User: Which surface of the target does this minibinder cover? The target is a bacterial Uma2 family endonuclease, and the binder has 63 residues.

Target: MEIKKSSLASQKSKRNYTYRDYLDLPDDRNRYEILEGELIMGPAPITIHQRISRKIEIQLAYFVEKHNLGEIFDAPFDVIFGETNVIQPDLLFISNENKKILTEKNIQGAPDLIIEILSPATAYYDLIEKKEIYEKFGVQEYWIVDPKRQWIEIYTLTDRKYQLFQRQEIKGKIHSKILAGFELSLENIFK

Starting binder: SPLDAIARQYDPQTVEHFLRRLLEYRRGEGDTSYESLRRVYEGADPDATDAEFQRLIAEVAAR

Folding the sequences together gives this model.
């Protein structure tokens, strides 16, 4: 039995993962991401997450296409910020001016806008670690959407630091800073 | 307890990270805002007051 040699070679610390390691991950039902070298495994999104994502995407995609501003993508789709940061945002926007990051297979660089919809078990990552990563790599606008409490926060970069641009709850309306004129009604999204 | 609520809501990997971030915040280290930490805690205890959360932050340093 020759398993020990292979087992020892495959034992990595939880902070050693790279994009190369990501490509070798098992083809199972889990979604994997790498955040600052740490492998994170998340469950499949539940119904409310899917419903909210779709409602936001429809309005966002319509606006972006109507005004010829760029492209919208949704998960699963790899965004490679670097060898130790491989993330699958729920929704993302790439402007026409930033299209060079879009390759045939994935995205290599920072999208202009990212939207993360919180899942209860993993909300820490969206609220803290992914926020820091998106700031570090220059994602211009970051939305955090909480389905349970029905709020949306929008952060935008000013002098390479995220500043809270807008927070709305339950019945408010939000506006994008980089997508001038875009408006979204929270009541319509969370129903 | 607050620590028990966090452990029930989040997996062990997340709990470890969150407690480390609370300690860093208590020590004036890092860039994590109070509001972000508060929102993570609200996921585990939505009815907690700011006073209860500030007591948790103080307790983290005592461990």
């Amino acid at each position: 039995m020759e398993i020990k040699k292979s087992s020892l070679a495959s034992q990595k610390s939880k902070r050693n993962y790279t994009y190369r390691d990501y490509l070798d991950l098992p083809d199972d039902r889990n979604r994997y991401e790498i955040l600052e070298g740490e492998l994170i495994m998340g469950p499949a999104p539940i119904t409310i997450h899917q419903r909210i994502s779709r409602k936001i995407e429809i309005q966002l995609a319509y606006f972006v296409e109507k005004h010829n501003l760029g492209e919208i993508f949704d998960a699963p789709f790899d965004v490679i910020f670097g060898e130790t940061n491989v993330i699958q945002p729920d929704l993302l926007f790439i402007s026409n001016e930033n299209k060079k990051i879009l390759t045939e297979k994935n995205i290599q660089g920072a999208p202009d806008l990212i939207i993360e919809i919180l899942s209860p078990a993993t909300a820490y990552y969206d609220l803290i670690e992914k926020k820091e990563i998106y700031e570090k790599f220059g994602v211009q606008e970051y939305w955090i959407v909480d389905p349970k409490r029905q709020w949306i926060e929008i952060y935008t970069l000013t002098d390479r630091k995220y500043q809270l641009f807008q927070r709305q709850e339950i019945k408010g309306k939000i506006h994008s800073k980089i997508l001038a004129g875009f408006e979204l009604s929270l009541e319509n999204i969370f129903k | 307890s607050p620590l028990d609520a966090i452990a029930r809501q989040y997996d062990p990997q997340t709990v470890e990270h969150f407690l480390r971030r609370l300690l860093e915040y208590r020590r004036g280290e890092g860039d994590t805002s109070y509001e972000s930490l508060r929102r993570v805690y609200e996921g585990a205890d939505p009815d907690a007051t700011d006073a209860e959360f500030q007591r948790l932050i103080a307790e983290v340093a005592a461990r």

Expert: It covers a helix bearing the target's Tyr124, Leu127 and Ile128, a hydrophobic patch bordered by charged residues such as Glu38, Glu132 and Glu153. The binder's second and third helices supply most of the contacts. All structures and shifts in binding here come from computation, not experiment. Each step mutates the template, meaning the best design so far.

User: What does T32A do?

Expert: It ranks far worse. The binder's Thr32, in a loop, rests against target Ile128 and hydrogen-bonds to target Glu132. Alanine has less bulk and no hydroxyl, and the mutant cannot be placed reliably on the target, so which loss matters is unclear.

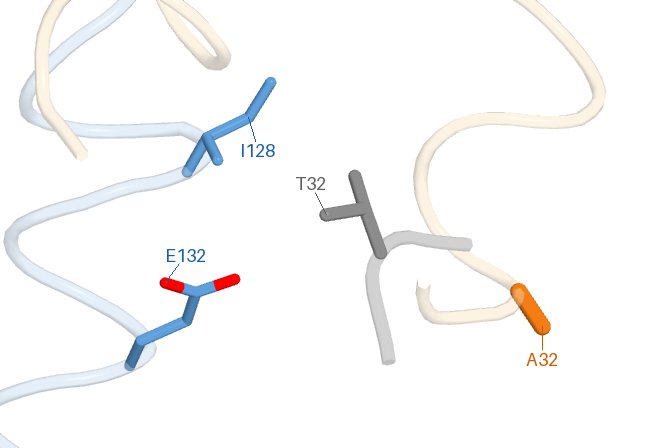
T32A overlaid on the template's pose near target Ile128 and Glu132, with the old side chain gray, the new one orange and target residues blue. Each close-up shows one of several predicted models, with close polar atoms joined by dashes; the text goes by what most predictions agree on, which may be fewer bonds.

User: And P46R?

Expert: Predicted binding is much weaker, again without a dependable pose. The binder's loop residue Pro46 only grazes target Arg149. Arginine may repel that neighbour, or the loop may need proline's rigidity.

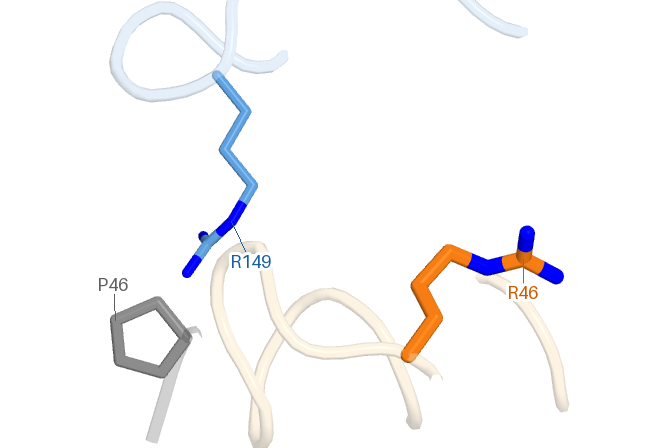
P46R overlaid on the template's pose beside target Arg149.

User: What about Q9F with S36D?

Expert: The pair ranks better and becomes the template. In the first helix, Phe9 trades glutamine's hydrogen bond to the backbone of target Pro120 for packing against Pro120 and Ala121. In the third, Asp36 forms a salt bridge with target Lys131, which serine hardly reaches. Binder Glu42 also pairs with target Arg149, while binder Thr32 loses its hydrogen bond and Arg39 and Val40 lose some packing. Both mutations look chemically suitable, but their contributions cannot be separated.

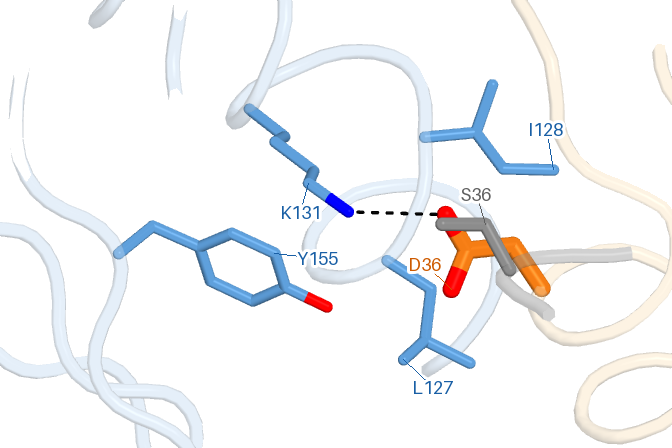
S36D with target Leu127, Ile128, Lys131 and Tyr155.

User: How do R21E and L37I fare together?

Expert: They are far inferior by the score, and no reliable pose emerges. Arg21, on the binder's second helix, hydrogen-bonds to target Tyr124, lies against it and Ile128, and forms salt bridges with Glu129 and Glu132. Glutamate would plausibly be repelled there, though L37I, at the fringe of the interface, may share the blame.

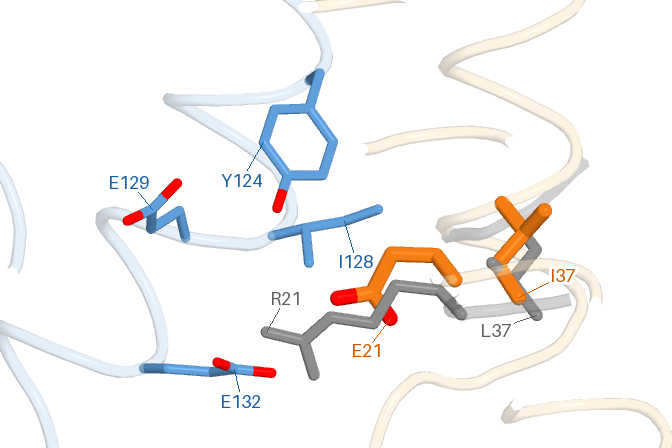
R21E and L37I with target Tyr124, Ile128, Glu129 and Glu132.

User: What happens with F18V and D36Q?

Expert: The modelled interaction gets much weaker. Binder Val18 still meets target Tyr124, but offers less surface than phenylalanine. Gln36 exchanges the salt bridge to target Lys131 for a hydrogen bond to the Leu127 backbone and contact with Ile128, and binder Asp31 loses its bridge to target Lys161. Either the smaller side chain or the lost charge pairing could be responsible.

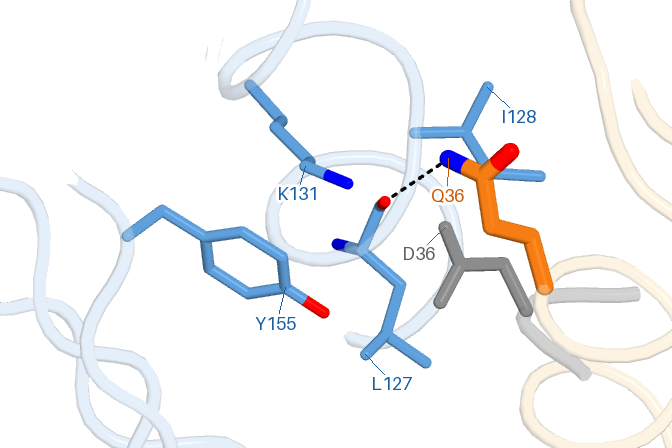
D36Q with target Leu127, Ile128, Lys131 and Tyr155.

User: And F9A with V40A?

Expert: This is expected to be a much weaker binder. Ala9 gives up the contacts with target Pro120 and Ala121, while Ala40, on the binder's third helix, keeps target Tyr124 but loses Leu127. The pose shifts, and binder Arg21 loses its hydrogen bond to Tyr124. The alanines probably leave too little hydrophobic bulk to seat the binder.

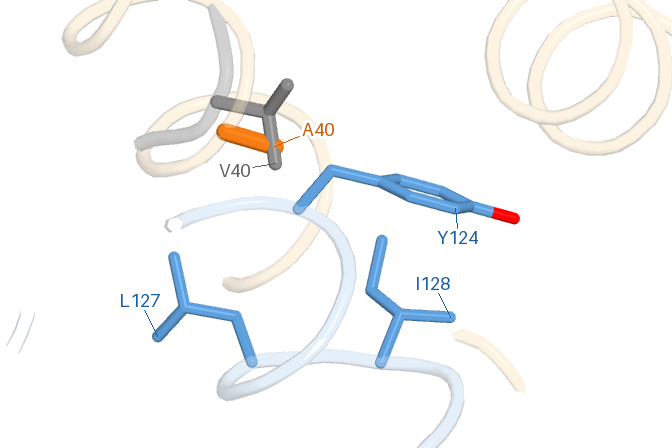
V40A with target Tyr124, Leu127 and Ile128.

User: What comes of P12K, Q13K and D36R?

Expert: They rank far worse, leaving the binder's placement uncertain. Binder Pro12 has no lasting target contact, but Gln13 hydrogen-bonds to target Glu38 and the backbone of target Leu39. Lysine may disrupt those bonds, and Arg36 would face target Lys131 with a like charge. This step isolates none of the mutations.

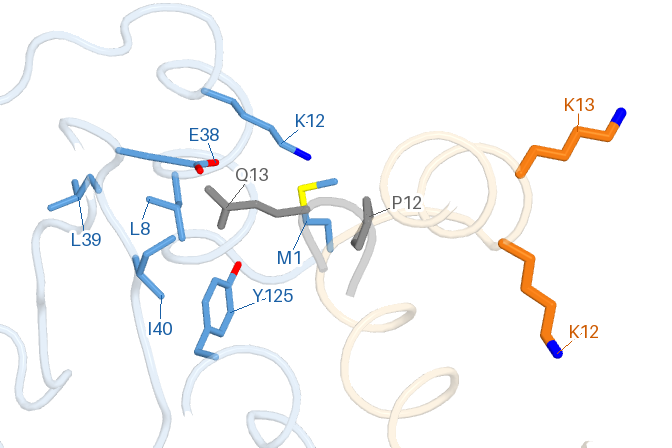
Q13K and P12K overlaid on the template's pose, with target residues including Glu38, Leu39 and Tyr125.

User: What does R39K do?

Expert: Predicted binding is about the same, so the template stays. Like arginine, the binder's Lys39 lies against target Leu127 and Trp151, pairs with Glu153 and sits near the like-charged Arg167. A long side chain with a positive tip seems sufficient.

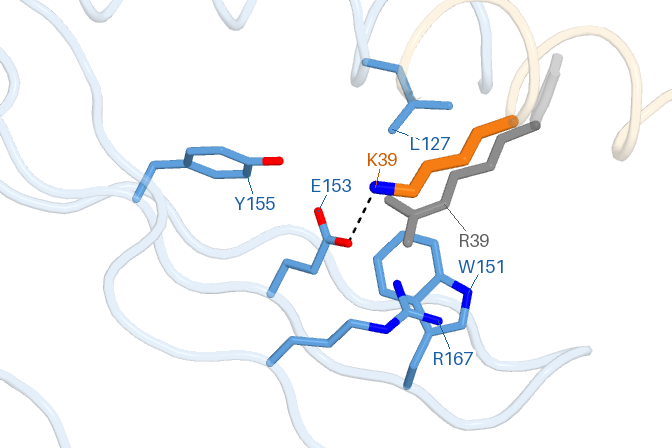
R39K with target Leu127, Trp151, Glu153, Tyr155 and Arg167.

User: And L37I alone?

Expert: It is inferior by the score. Either side chain only brushes target Ile128, so the contacts don't explain the drop; perhaps beta-branched isoleucine suits the helix less well. The larger drop when it accompanies R21E suggests that the charge reversal carries its own cost.

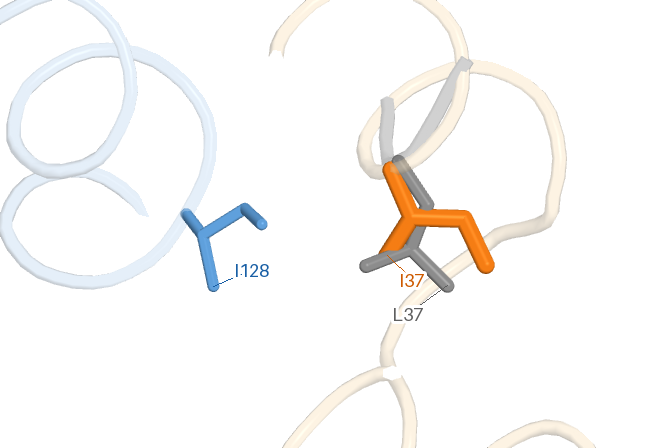
L37I beside target Ile128.

User: How does Y10F fare?

Expert: The modelled interaction gets stronger, and the mutation joins the template. Both rings at this binder loop position rest on target Ala121, so the contacts show no clear cause. Shedding the hydroxyl may suit that nonpolar spot.

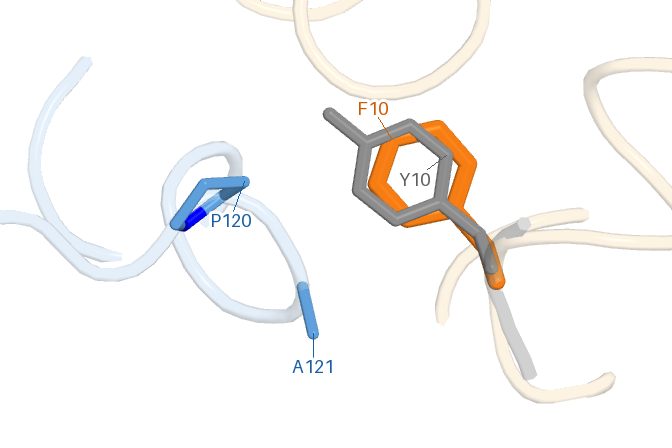
Y10F with target Pro120 and Ala121.

User: What about F9L, Q13S and L37I?

Expert: Predicted binding is far weaker. Binder Leu9 reaches target Pro120 but no longer Ala121. Binder Ser13 keeps a hydrogen bond to target Glu38, yet loses the packing there and the bond to the Leu39 backbone. Shorter reach may hurt at both positions, and L37I is already unfavorable alone.

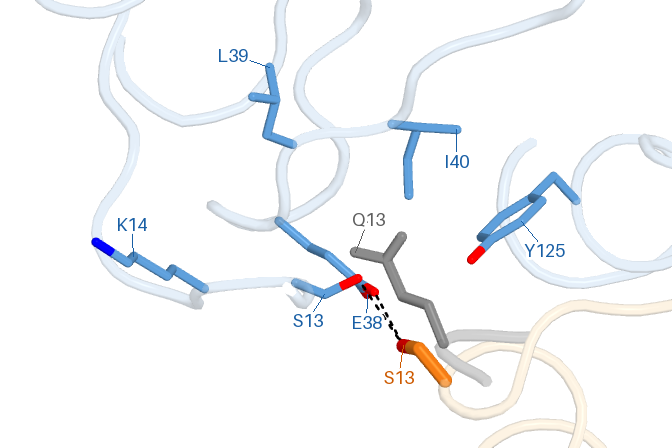
Q13S with target residues including Glu38, Leu39 and Tyr125.

User: And E42D?

Expert: The ranking hardly moves, and the template keeps Glu42. Aspartate at this third-helix position loses the packing against target Arg149 but preserves the salt bridge, suggesting that the extra length matters little.

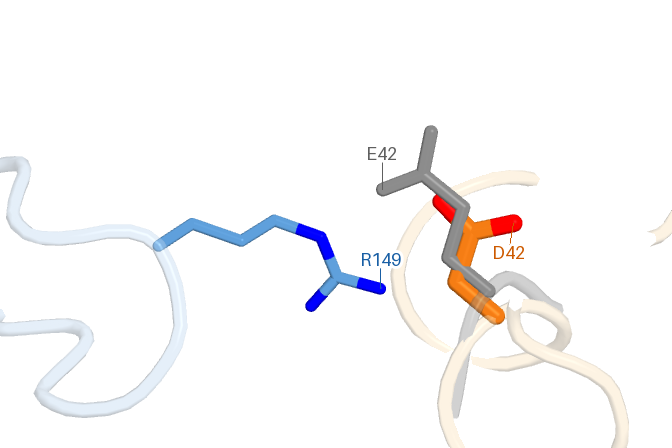
E42D beside target Arg149.

User: What do F9M and F10L do?

Expert: Together they rank worse. Binder Met9 has no stable hold on the target, and Leu10 only skims target Pro120 and Ala121. Binder His17 and Glu42 gain contacts, apparently without compensating. Flat aromatic rings may cover this patch better than aliphatic chains.

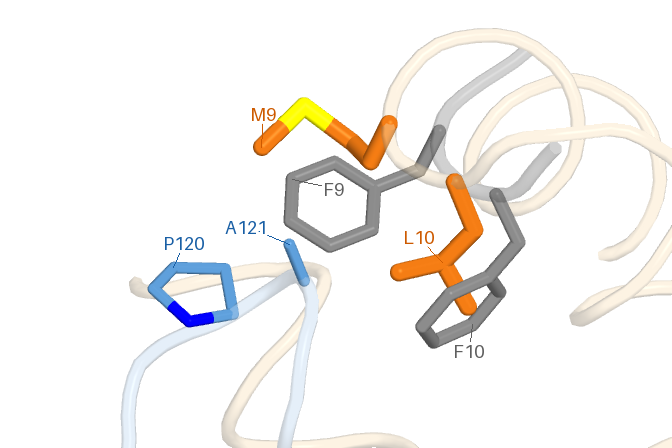
F10L and F9M with target Pro120 and Ala121.

User: How about F10V with R20E?

Expert: The result is far inferior by the score. Binder Val10 scarcely reaches target Pro120 and Ala121, and Glu20 loses arginine's faint contact with target Tyr124. Binder Phe9, Gln13 and Arg39 also shed contacts. Both the missing ring and a new negative charge near the target's glutamates are plausible causes.

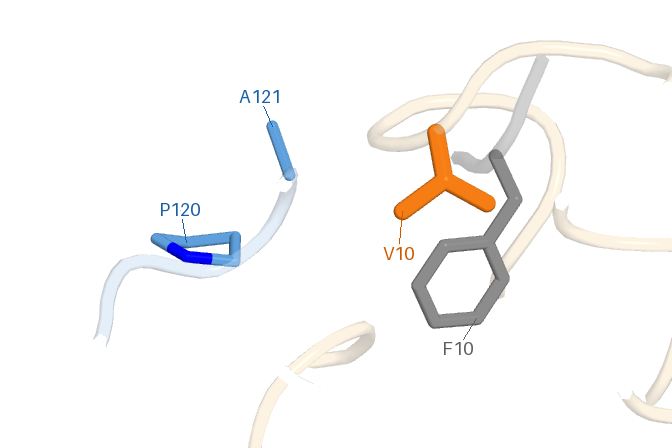
F10V with target Pro120 and Ala121.

User: And F10L with D36R?

Expert: A much weaker binder is expected, with no trustworthy pose. The mutations remove the ring resting on target Ala121 and turn the partner of target Lys131 positive. The drop fits the other steps that remove these features, though each involves several mutations.

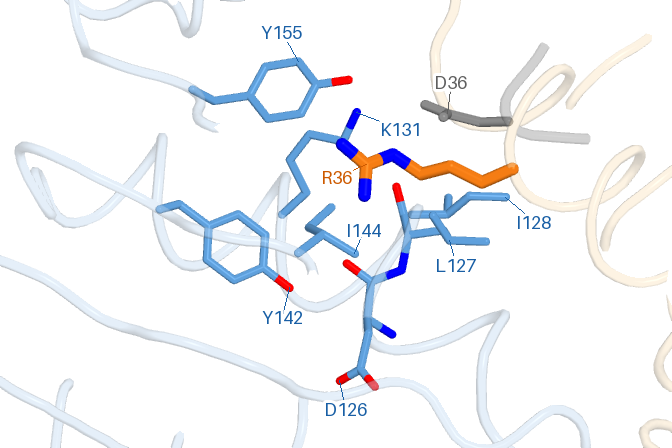
D36R overlaid on the template's pose, with target residues including Leu127, Ile128 and Lys131.

User: What happens with L19I, R39K and G43A?

Expert: This combination is superior by the score and becomes the template. On the binder's third helix, Ala43 settles against target Pro120, which glycine hardly touches, and may also steady the helix. Binder Lys39 adds a hydrogen bond to target Tyr155, while position 19 has no persistent target contact before or after. Elsewhere, binder Arg20 pairs with target Glu129, and binder His17 and Val40 gain packing on target Tyr125 and Ile128, respectively. G43A is a tempting explanation, since R39K alone is neutral on an earlier template, but no step isolates it.

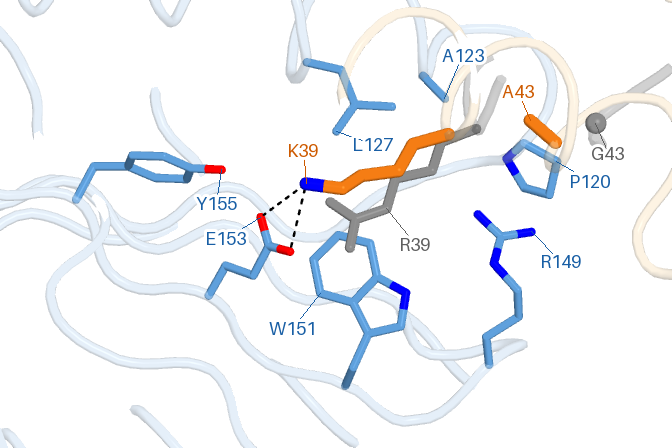
R39K and G43A with target residues including Pro120, Trp151, Glu153 and Tyr155.

User: What about D31S and I57L?

Expert: They rank about level with the template and are not kept. In the binder's loop, Ser31 gives up the salt bridge to target Lys161 and merely grazes Glu132. Position 57, on the binder's fourth helix, makes no steady contact with the target in either form.

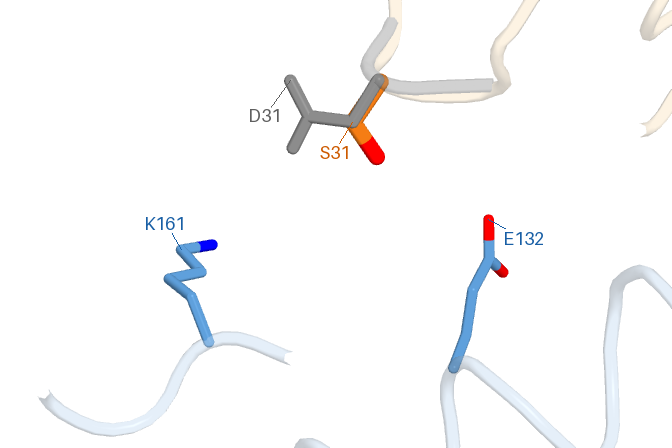
D31S with target Glu132 and Lys161.

User: And D31S by itself?

Expert: The modelled interaction is essentially unchanged, so Asp31 stays. The same salt bridge disappears without I57L to mask any cost, which suggests that it contributes little, perhaps because water competes for these charges.

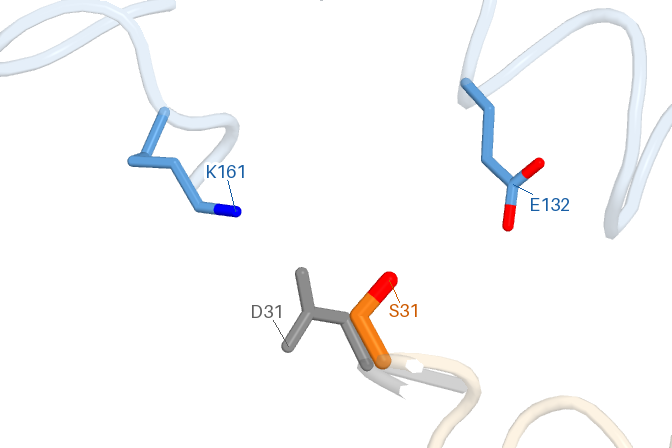
D31S beside target Glu132 and Lys161.

User: Which design is best overall?

Expert: The template carrying Q9F, Y10F, L19I, S36D, R39K and G43A. It ranks far better than the start, and its interface is predicted with confidence.

Final binder: SPLDAIARFFDPQTVEHFIRRLLEYRRGEGDTSYEDLRKVYEAADPDATDAEFQRLIAEVAAR

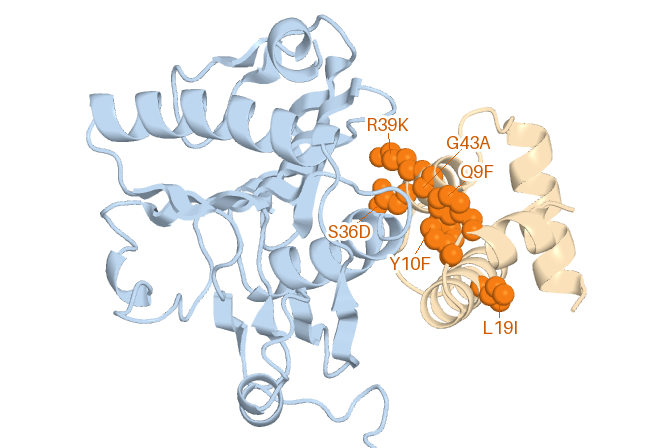
The whole final complex, with the target pale blue, the binder pale orange and side chains that differ from the start as orange spheres.

User: What does this target want from a binder?

Expert: The predictions favor hydrophobic coverage bordered by matching charges. Target Pro120 and Ala121 suit phenylalanines at binder positions 9 and 10, with alanine at 43. The target helix around Tyr124 and Ile128 is covered by binder Thr14, His17, Phe18, Thr32 and Val40, while binder Gln13 supplies a long polar side chain to target Glu38.

Around that core, the favored binder has arginines at 20 and 21 facing target Glu129 and Glu132, aspartate at 36 for target Lys131, either acidic residue at 42 for target Arg149, and lysine or arginine at 39 for target Glu153. The charge at binder position 31 appears optional.

The predictions argue directly against T32A, P46R and L37I. From combined mutations, and so less certainly, they also disfavor shrinking binder residues 9, 10, 13, 18 or 40, neutralizing 36, and reversing the charge at 20, 21 or 36.